Reading an antibody interface on KhpA

The target is KhpA, an RNA-binding protein from Bacillales. Its site spans a helical face, an adjoining loop and neighbouring strands, mixing basic side chains with hydrophobic patches.

Target sequence: MKQLIETIVKPLVDFPDDVLVDVIEEDHRVTYKLSVNKIDMGKVIGKQGRVAKAIRTVVYAAGSSQQKKIFLEISE

Starting antibody Fv: VH: EVQLVQSGGGLVKPGGSLRLSCAASGITSKYDGNSWVRQAPGKGLEWVSVIDYERDTYYADSVKGRFTISRDNSKNTLYLQMNSLRAEDTAVYYCARQSLWGPAGNILGYWGQGTLVTVSS VL: DIQMTQSPSSLSASVGDRVTITCRASQSIFFDFNWYQQKPGKAPKLLIYAADRLYSGVPSRFSGSGSETEFTLTISSLHPDDFATYYCQQTWGINHFTFGQGTKVEIK

Predicted complex (target, then binder):
Amino acid sequence: MKQLIETIVKPLVDFPDDVLVDVIEEDHRVTYKLSVNKIDMGKVIGKQGRVAKAIRTVVYAAGSSQQKKIFLEISE
Amino acid sequence: EVQLVQSGGGLVKPGGSLRLSCAASGITSKYDGNSWVRQAPGKGLEWVSVIDYERDTYYADSVKGRFTISRDNSKNTLYLQMNSLRAEDTAVYYCARQSLWGPAGNILGYWGQGTLVTVSS
Amino acid sequence: DIQMTQSPSSLSASVGDRVTITCRASQSIFFDFNWYQQKPGKAPKLLIYAADRLYSGVPSRFSGSGSETEFTLTISSLHPDDFATYYCQQTWGINHFTFGQGTKVEIK
Repeated sequence: MKQLIETIVKPLVDFPDDVLVDVIEEDHRVTYKLSVNKIDMGKVIGKQGRVAKAIRTVVYAAGSSQQKKIFLEISE
Repeated sequence: EVQLVQSGGGLVKPGGSLRLSCAASGITSKYDGNSWVRQAPGKGLEWVSVIDYERDTYYADSVKGRFTISRDNSKNTLYLQMNSLRAEDTAVYYCARQSLWGPAGNILGYWGQGTLVTVSS
Repeated sequence: DIQMTQSPSSLSASVGDRVTITCRASQSIFFDFNWYQQKPGKAPKLLIYAADRLYSGVPSRFSGSGSETEFTLTISSLHPDDFATYYCQQTWGINHFTFGQGTKVEIK
């Protein structure tokens, strides 16, 4: 999952080396915390939030076979 | 904590105009959206409008062309300009601050106290 | 637009009862779903976000479940403070969030 998120996000940004995905694992869920360079935050959200929605859709679909609920958090 | 304090409501005749204000205090993210949600007397919640961090605006079909959402970042204040008011616009109007990208998407975690708008002859 | 249908529209219950409220979405919204509580004359309060996560300060007798199109709010043991109207909300639609019509929980 972490590598999938990185693979999706790195081509979208100007500073791919600043892309970080932290994993917070809990009993019933896993939260992936995506951090990007603040200059790139608008590219990851996209116009009308369309890019962020697309990323979240792919991540939730890819994680639907797992026994834990998958959450994606985007931060600067 | 974020606090949202509203002003600008009142009684107006059909065809009239009002401007609602919603001032935010506390620590806020510049990527938060700002929304207006209304509730007619005895009815449920209806989303009205949102302005995103890039100042792109979106409206419910029922208010398009009549209402304008805007924000003043220097005052951390959200506005709703309501023109050509109709009786069906009578409602309590809430502002809400929209967290865009928490664990599950958008959350309306902070709400103003509500401002009554009455449109009556 | 994504339609959110709540059931029941109202219910009567006694203190100590288990209460369940259901909300159905017209398409899959995964976990992008919230529950709100509203008392007369007050702004709504967020109870549950991400379908099953308690918001800060919400008592543990509230719980949420469901995903995709079917979601439930459960109050395990009703308190006097819980008589209110409850609204579901989808947040899957970017910039077009919709609420259910509400469920009024009244004291018997």

Binder residues are marked HC (heavy chain) or LC (light chain) and numbered sequentially along each chain; unmarked residues belong to the target. All structures and outcomes come from comparing computed models, not from measurement. The starting design is the first running best.

1. Problem: HC Tyr31 in CDR-H1 rests against Met41 and Ile45. Tell me whether HC Y31H affects predicted binding. Solution: It doesn't appear to, and the running best stays. The candidate's pose is too uncertain to show whether histidine takes over the tyrosine's packing.

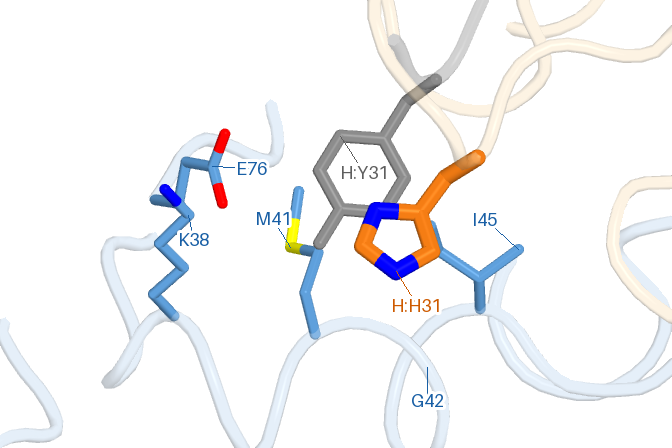
HC Y31H near Met41 and Ile45, with the old side chain gray, the new one orange and target residues blue. Each close-up shows one of several predicted models, with close polar atoms joined by dashes; some don't hold up in repeat predictions, and the text doesn't count them.

2. Problem: LC Ala50 in CDR-L2 lies against Phe71. What does LC A50F do to predicted affinity? Solution: Nothing meaningful, so it is not kept. The new ring meets Arg56, while LC Arg53 picks up Phe71. The extra bulk seems to redistribute packing without improving it.

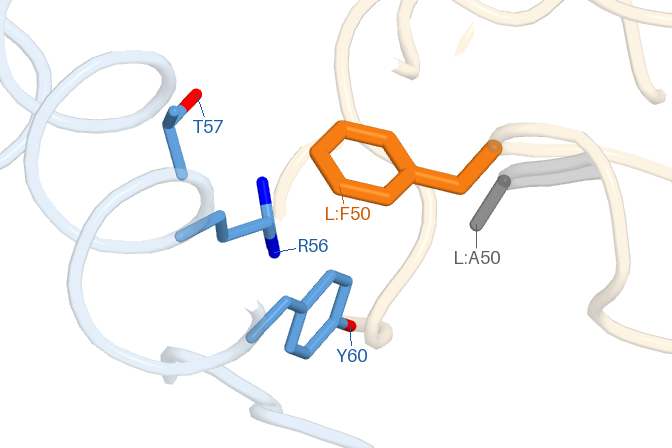
LC A50F with Arg56, Thr57 and Tyr60, the old binder laid onto the new pose.

3. Problem: HC Asp52 grazes Gln48, and LC Ile94 packs against Gly49 and Lys53. Were the binder to carry HC D52R and LC I94L, how would it fare? Solution: Likely on par with the running best, which stands. Leucine keeps isoleucine's partners, as suits a similar hydrophobe, and arginine finds no lasting partner. New contacts with Lys38, Gly42 and Gln48 may offset packing lost on Ile45 and Ile74.

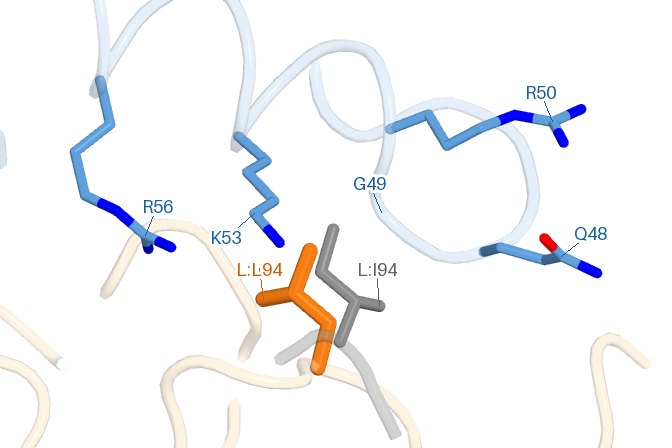
LC I94L beside Gly49, Arg50 and Lys53.

4. Problem: HC Trp101 in CDR-H3 covers Ile45, Ala52 and Ile74; LC Asp32 brushes Tyr60; LC Ile94 meets Gly49 and Lys53. Tell me whether HC W101Y and LC D32K/I94D affect binding. Solution: They seem to: predicted binding weakens, and the candidate is dropped. No reliable pose emerges. A smaller ring on a hydrophobic patch and added lysine near a basic face are plausible costs, but the replacements cannot be separated.

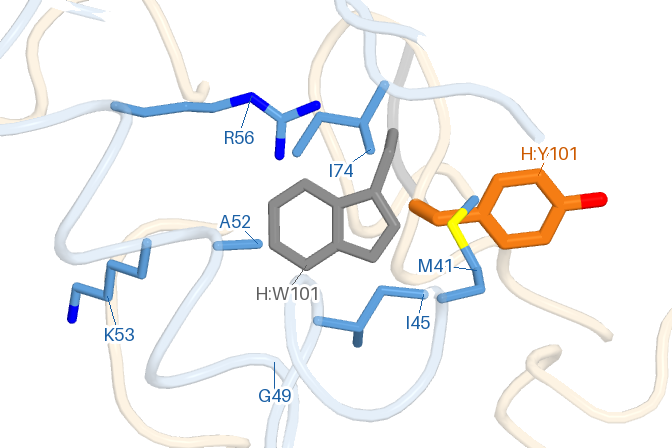
HC W101Y with Ile45, Ala52 and Ile74.

5. Problem: HC Pro103 packs on Phe71 and hydrogen-bonds through its backbone to Tyr60, while HC Ala104 skims Arg56 and Tyr60. What does HC P103A/A104M do to affinity? Solution: Predicted affinity holds steady, and neither is kept. Alanine only grazes Arg56, Leu72 and Ile74, but methionine reaches Glu73, perhaps making up for the proline's lost contacts.

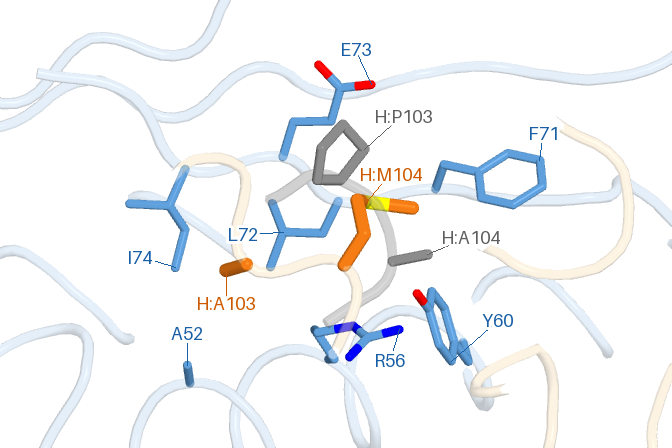
HC P103A/A104M near Phe71, Leu72 and Glu73, the old binder laid onto the new pose.

6. Problem: The backbone of HC Gly102 hydrogen-bonds to Arg56, LC Phe31 leans on Lys69, and LC Asp52 forms a salt bridge with that lysine. How would a binder with HC G102L and LC F31Q/D52E fare? Solution: Likely level with the running best, so nothing changes. Leucine retains the backbone bond. Glutamate retains the salt bridge and adds packing on Phe71, possibly balancing glutamine's faint contact with the strand.

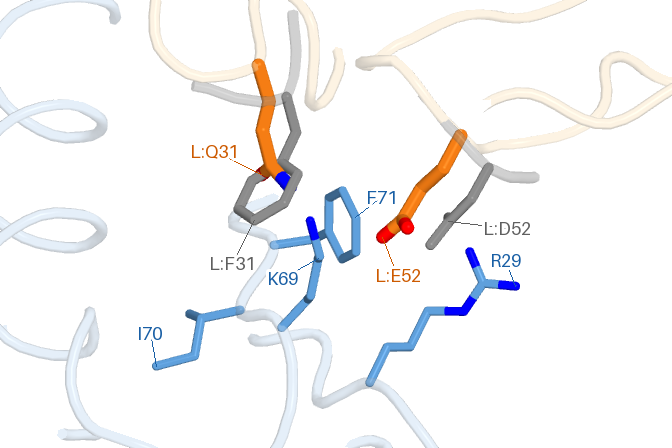
LC F31Q/D52E with Arg29, Lys69 and Phe71.

7. Problem: HC Ala104 and HC Gly105 both skim Arg56, the alanine also brushing Tyr60. Tell me whether HC A104G/G105F affects binding. Solution: It seems to: predicted binding improves, making this the running best. Phenylalanine settles against Gly49 and Lys53, while the new glycine just grazes Arg56. HC Ser29 gains a hydrogen bond to Glu76, and HC Tyr58 loses its bond to Gln48. The ring probably covers unused surface, perhaps helped by a flexible neighbour, though neither replacement is tested alone.

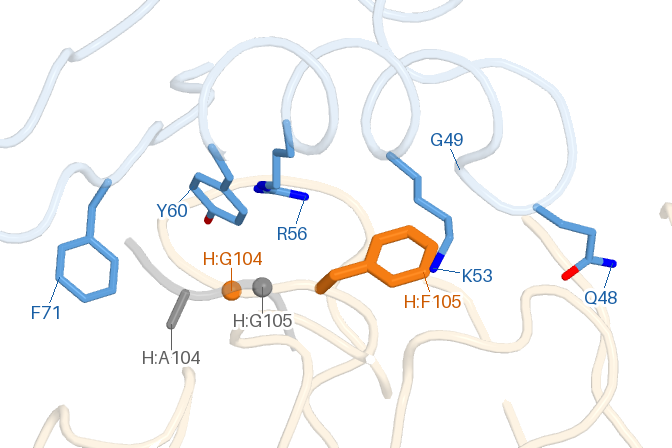
HC A104G/G105F with Gly49, Lys53 and Arg56.

8. Problem: HC Tyr58 now packs on Gln48 and hydrogen-bonds to Arg50; LC Asp52 pairs with Arg29 and Lys69; LC Ile94 touches Gln48, Arg50 and Lys53. What do HC Y58V and LC D52E/I94T do to predicted affinity? Solution: They raise it, and all are carried forward. Valine still meets Gln48, and threonine meets Arg50. The longer glutamate keeps the salt bridges and reaches Phe71. That may help, but it also appeared in the neutral candidate 6, so the credit stays with the group.

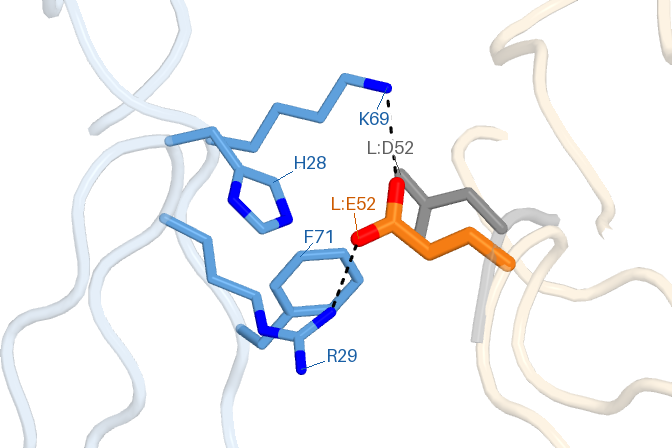
LC D52E with Arg29, Lys69 and Phe71.

9. Problem: LC Phe30 rests on Tyr60; LC Phe31 on Tyr60, Lys69 and Phe71; and LC Glu52 bridges Arg29 and Lys69 while touching Phe71. Were the binder to carry LC F30I/F31E/E52Y, how would it compare? Solution: Likely worse, so it is set aside. Isoleucine loses steady contact, the new glutamate keeps only Tyr60, and tyrosine lies against Lys69 with no charge to offer. Losing aromatic packing and salt bridges together is the probable cost.

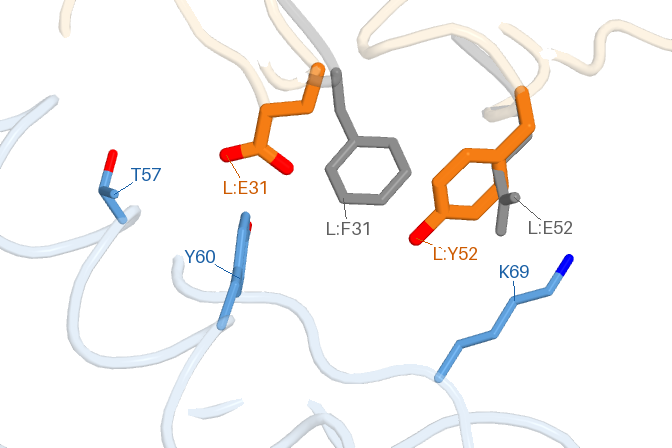
LC F31E/E52Y with Tyr60 and Lys69, the old binder laid onto the new pose.

10. Problem: LC Tyr55 in CDR-L2 has no lasting contact with the target. Tell me whether LC Y55Q affects binding. Solution: It seems to: predicted binding improves, and this becomes the running best. Glutamine makes no steady contact either, so the contacts leave the gain unexplained.

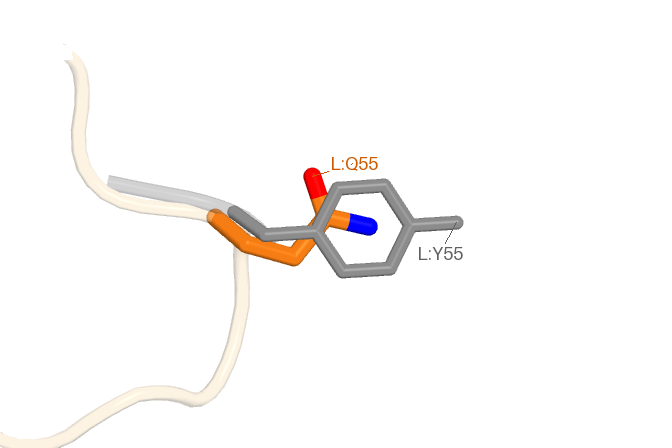
LC Y55Q, with no target residue close enough to draw.

11. Problem: LC Phe31 still packs on Tyr60, Lys69 and Phe71, and LC Glu52 still pairs with Arg29 and Lys69 beside Phe71. What does LC F31S/E52I do to predicted affinity? Solution: It lowers it, and is discarded. Serine loses steady contact, isoleucine only packs on Lys69 and Phe71, and HC Ser29 lets go of Glu76. Since candidate 6 tolerates losing LC Phe31 with an acid in place, the missing charge is the stronger suspect.

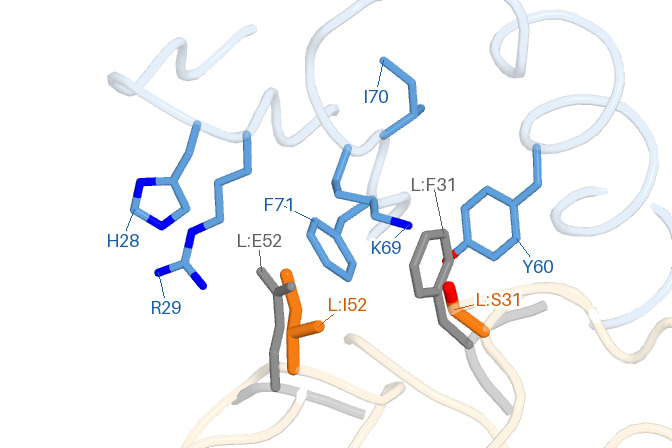
LC F31S/E52I with Arg29, Tyr60, Lys69 and Phe71.

12. Problem: HC Asp52 now packs on Gln48 and hydrogen-bonds to its backbone. The backbone of HC Gly102 bonds to Arg56 and to the backbone of Ile74. How would a binder with HC D52N/G102R fare? Solution: Likely far worse, and the running best stands. Asparagine only grazes Gln48 and arginine only grazes Glu73, while HC Tyr53 loses its hold on Gly42 and Ile45. Leucine was tolerated at HC 102 earlier, so positive charge near Arg56 may matter more than size, though the asparagine could share the blame.

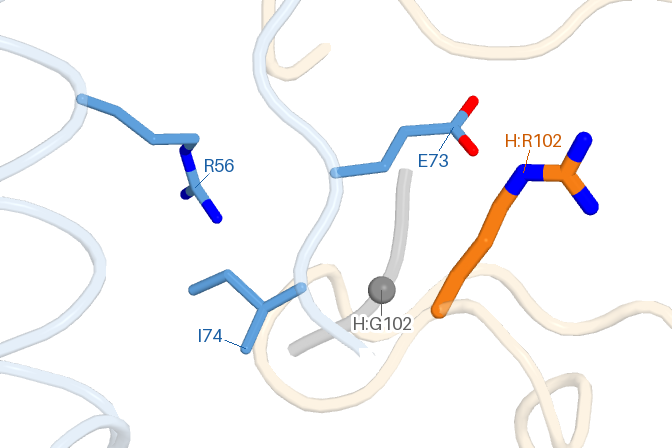
HC G102R with Arg56, Glu73 and Ile74.

13. Problem: HC Asp56 in CDR-H2 hydrogen-bonds to Gln48 through both backbone and side chain. Tell me whether HC D56G affects binding. Solution: It seems to: predicted binding weakens, so aspartate stays. Glycine keeps the backbone bond, and HC Asp52 gains a bond to Gln48, apparently without compensating. This lone replacement suggests that the carboxylate matters, although glycine may also loosen the loop.

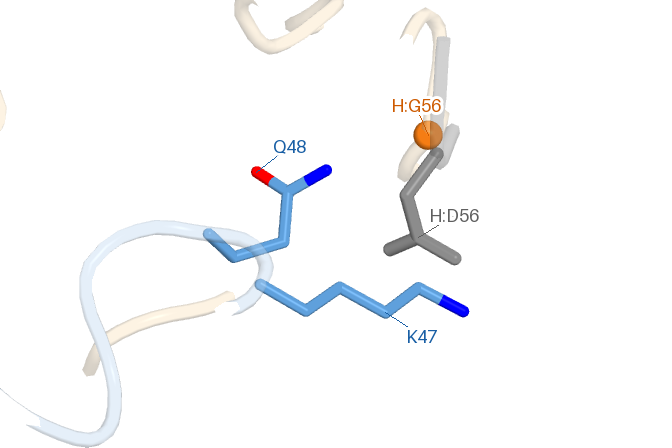
HC D56G beside Lys47 and Gln48.

14. Problem: HC Tyr31 packs against Met41, Ile45 and Glu76, while LC Ala50 now only brushes Phe71. What do HC Y31Q and LC A50Y do to predicted affinity? Solution: They lower it sharply and are rejected. The new tyrosine packs on Phe71, but glutamine finds no steady partner, and hydrogen bonds from HC Ser29 and the HC Asp56 backbone disappear. Histidine at HC 31 and phenylalanine at LC 50 were each neutral earlier, so losing the ring at HC 31 is the likelier, though unproven, cause.

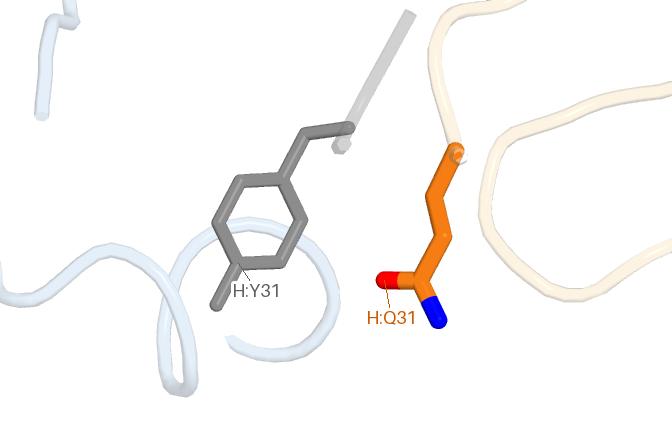
HC Y31Q, the old binder laid onto the new pose, with no target residue close enough to draw.

15. Problem: HC Glu54 skims Lys47, and HC Pro103 now rests on Glu73. Were the binder to carry HC E54M/P103L, how would it fare? Solution: Likely better, and it becomes the running best. Methionine packs along Lys47, leucine keeps Glu73, and LC Arg53 gains packing on Arg29 and Phe71. Nonpolar side chains may suit the hydrocarbon stems of these charged residues, though the individual contributions are unknown.

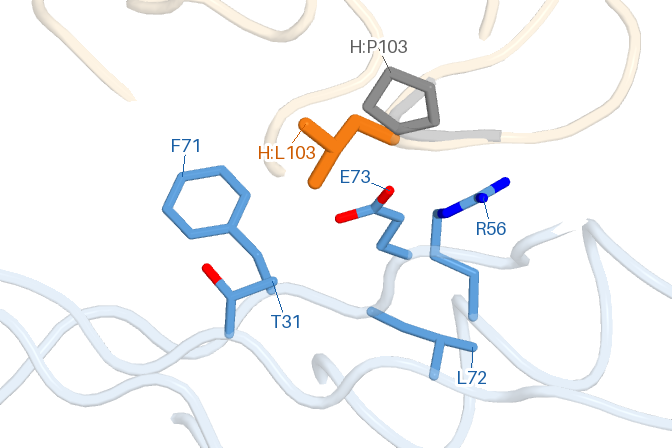
HC P103L with Phe71, Leu72 and Glu73.

16. Problem: HC Gly104 just grazes Arg56. Tell me whether HC G104E affects binding. Solution: It seems to: predicted binding weakens, so glycine remains. Glutamate finds no lasting partner, HC Trp101 slips off Met41, and HC Phe105 off Gln48. Alanine and methionine performed similarly here in the earlier loop, so the cost may be an unpaired charge, or flexibility that the present loop needs.

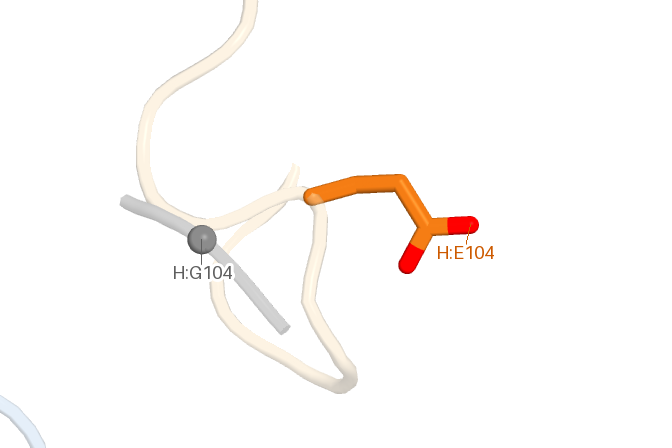
HC G104E, with no target residue close enough to draw.

17. Problem: HC Ser29 hydrogen-bonds to Glu76, and HC Phe105 lies across Gln48, Gly49 and Lys53. What does HC S29H/F105I do to predicted affinity? Solution: It lowers it, and is not kept. Histidine loses Glu76, isoleucine only brushes Arg56, and HC Gly102 loses its bond to that arginine. A branched side chain probably cannot cover what the flat ring does, but the lost serine bond may also count.

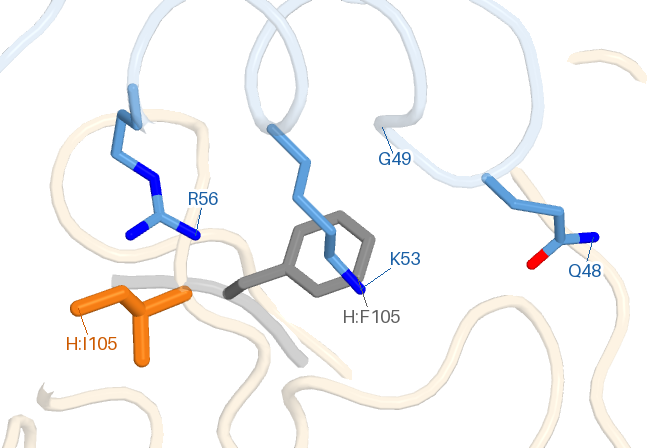
HC S29H's companion replacement, HC F105I, with Gln48, Gly49, Lys53 and Arg56.

The overall best is candidate 15, carrying HC E54M/Y58V/P103L/A104G/G105F and LC D52E/Y55Q/I94T. It is predicted to bind far better than the start, with moderate confidence in the modelled interface.

Final design: VH: EVQLVQSGGGLVKPGGSLRLSCAASGITSKYDGNSWVRQAPGKGLEWVSVIDYMRDTVYADSVKGRFTISRDNSKNTLYLQMNSLRAEDTAVYYCARQSLWGLGFNILGYWGQGTLVTVSS VL: DIQMTQSPSSLSASVGDRVTITCRASQSIFFDFNWYQQKPGKAPKLLIYAAERLQSGVPSRFSGSGSETEFTLTISSLHPDDFATYYCQQTWGTNHFTFGQGTKVEIK

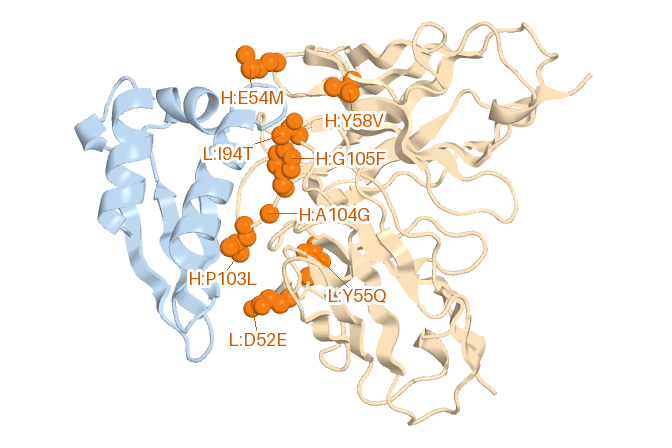
The whole final complex, with the target pale blue, the binder pale orange and side chains that differ from the start as orange spheres.

What does KhpA want from a binder? The predictions favor aromatic cover on its helical face: HC Tyr31 and HC Trp101 over Met41 and Ile45, HC Tyr53 by Gly42, HC Phe105 over Gly49 and Lys53, and LC Phe30 and LC Phe31 at Tyr60. They favor acids with definite partners: LC Glu52 between Arg29 and Lys69, HC Asp52 and HC Asp56 at Gln48, and LC Asp32 at Lys53. HC Ser29 supplies a hydrogen bond to Glu76, and nonpolar HC Met54 and HC Leu103 suit Lys47 and Glu73.

They also favor glycine at HC 104 and an HC 102 backbone free to bond with Arg56 and Ile74. They disfavor arginine at HC 102, an unpaired acid at HC 104, uncharged residues at LC 52, removing the HC Asp56 side chain, and giving up the rings at HC 31 and HC 105. The advice on HC 56 and HC 104 rests on lone replacements; most of the rest is inferred from grouped replacements and modelled contacts.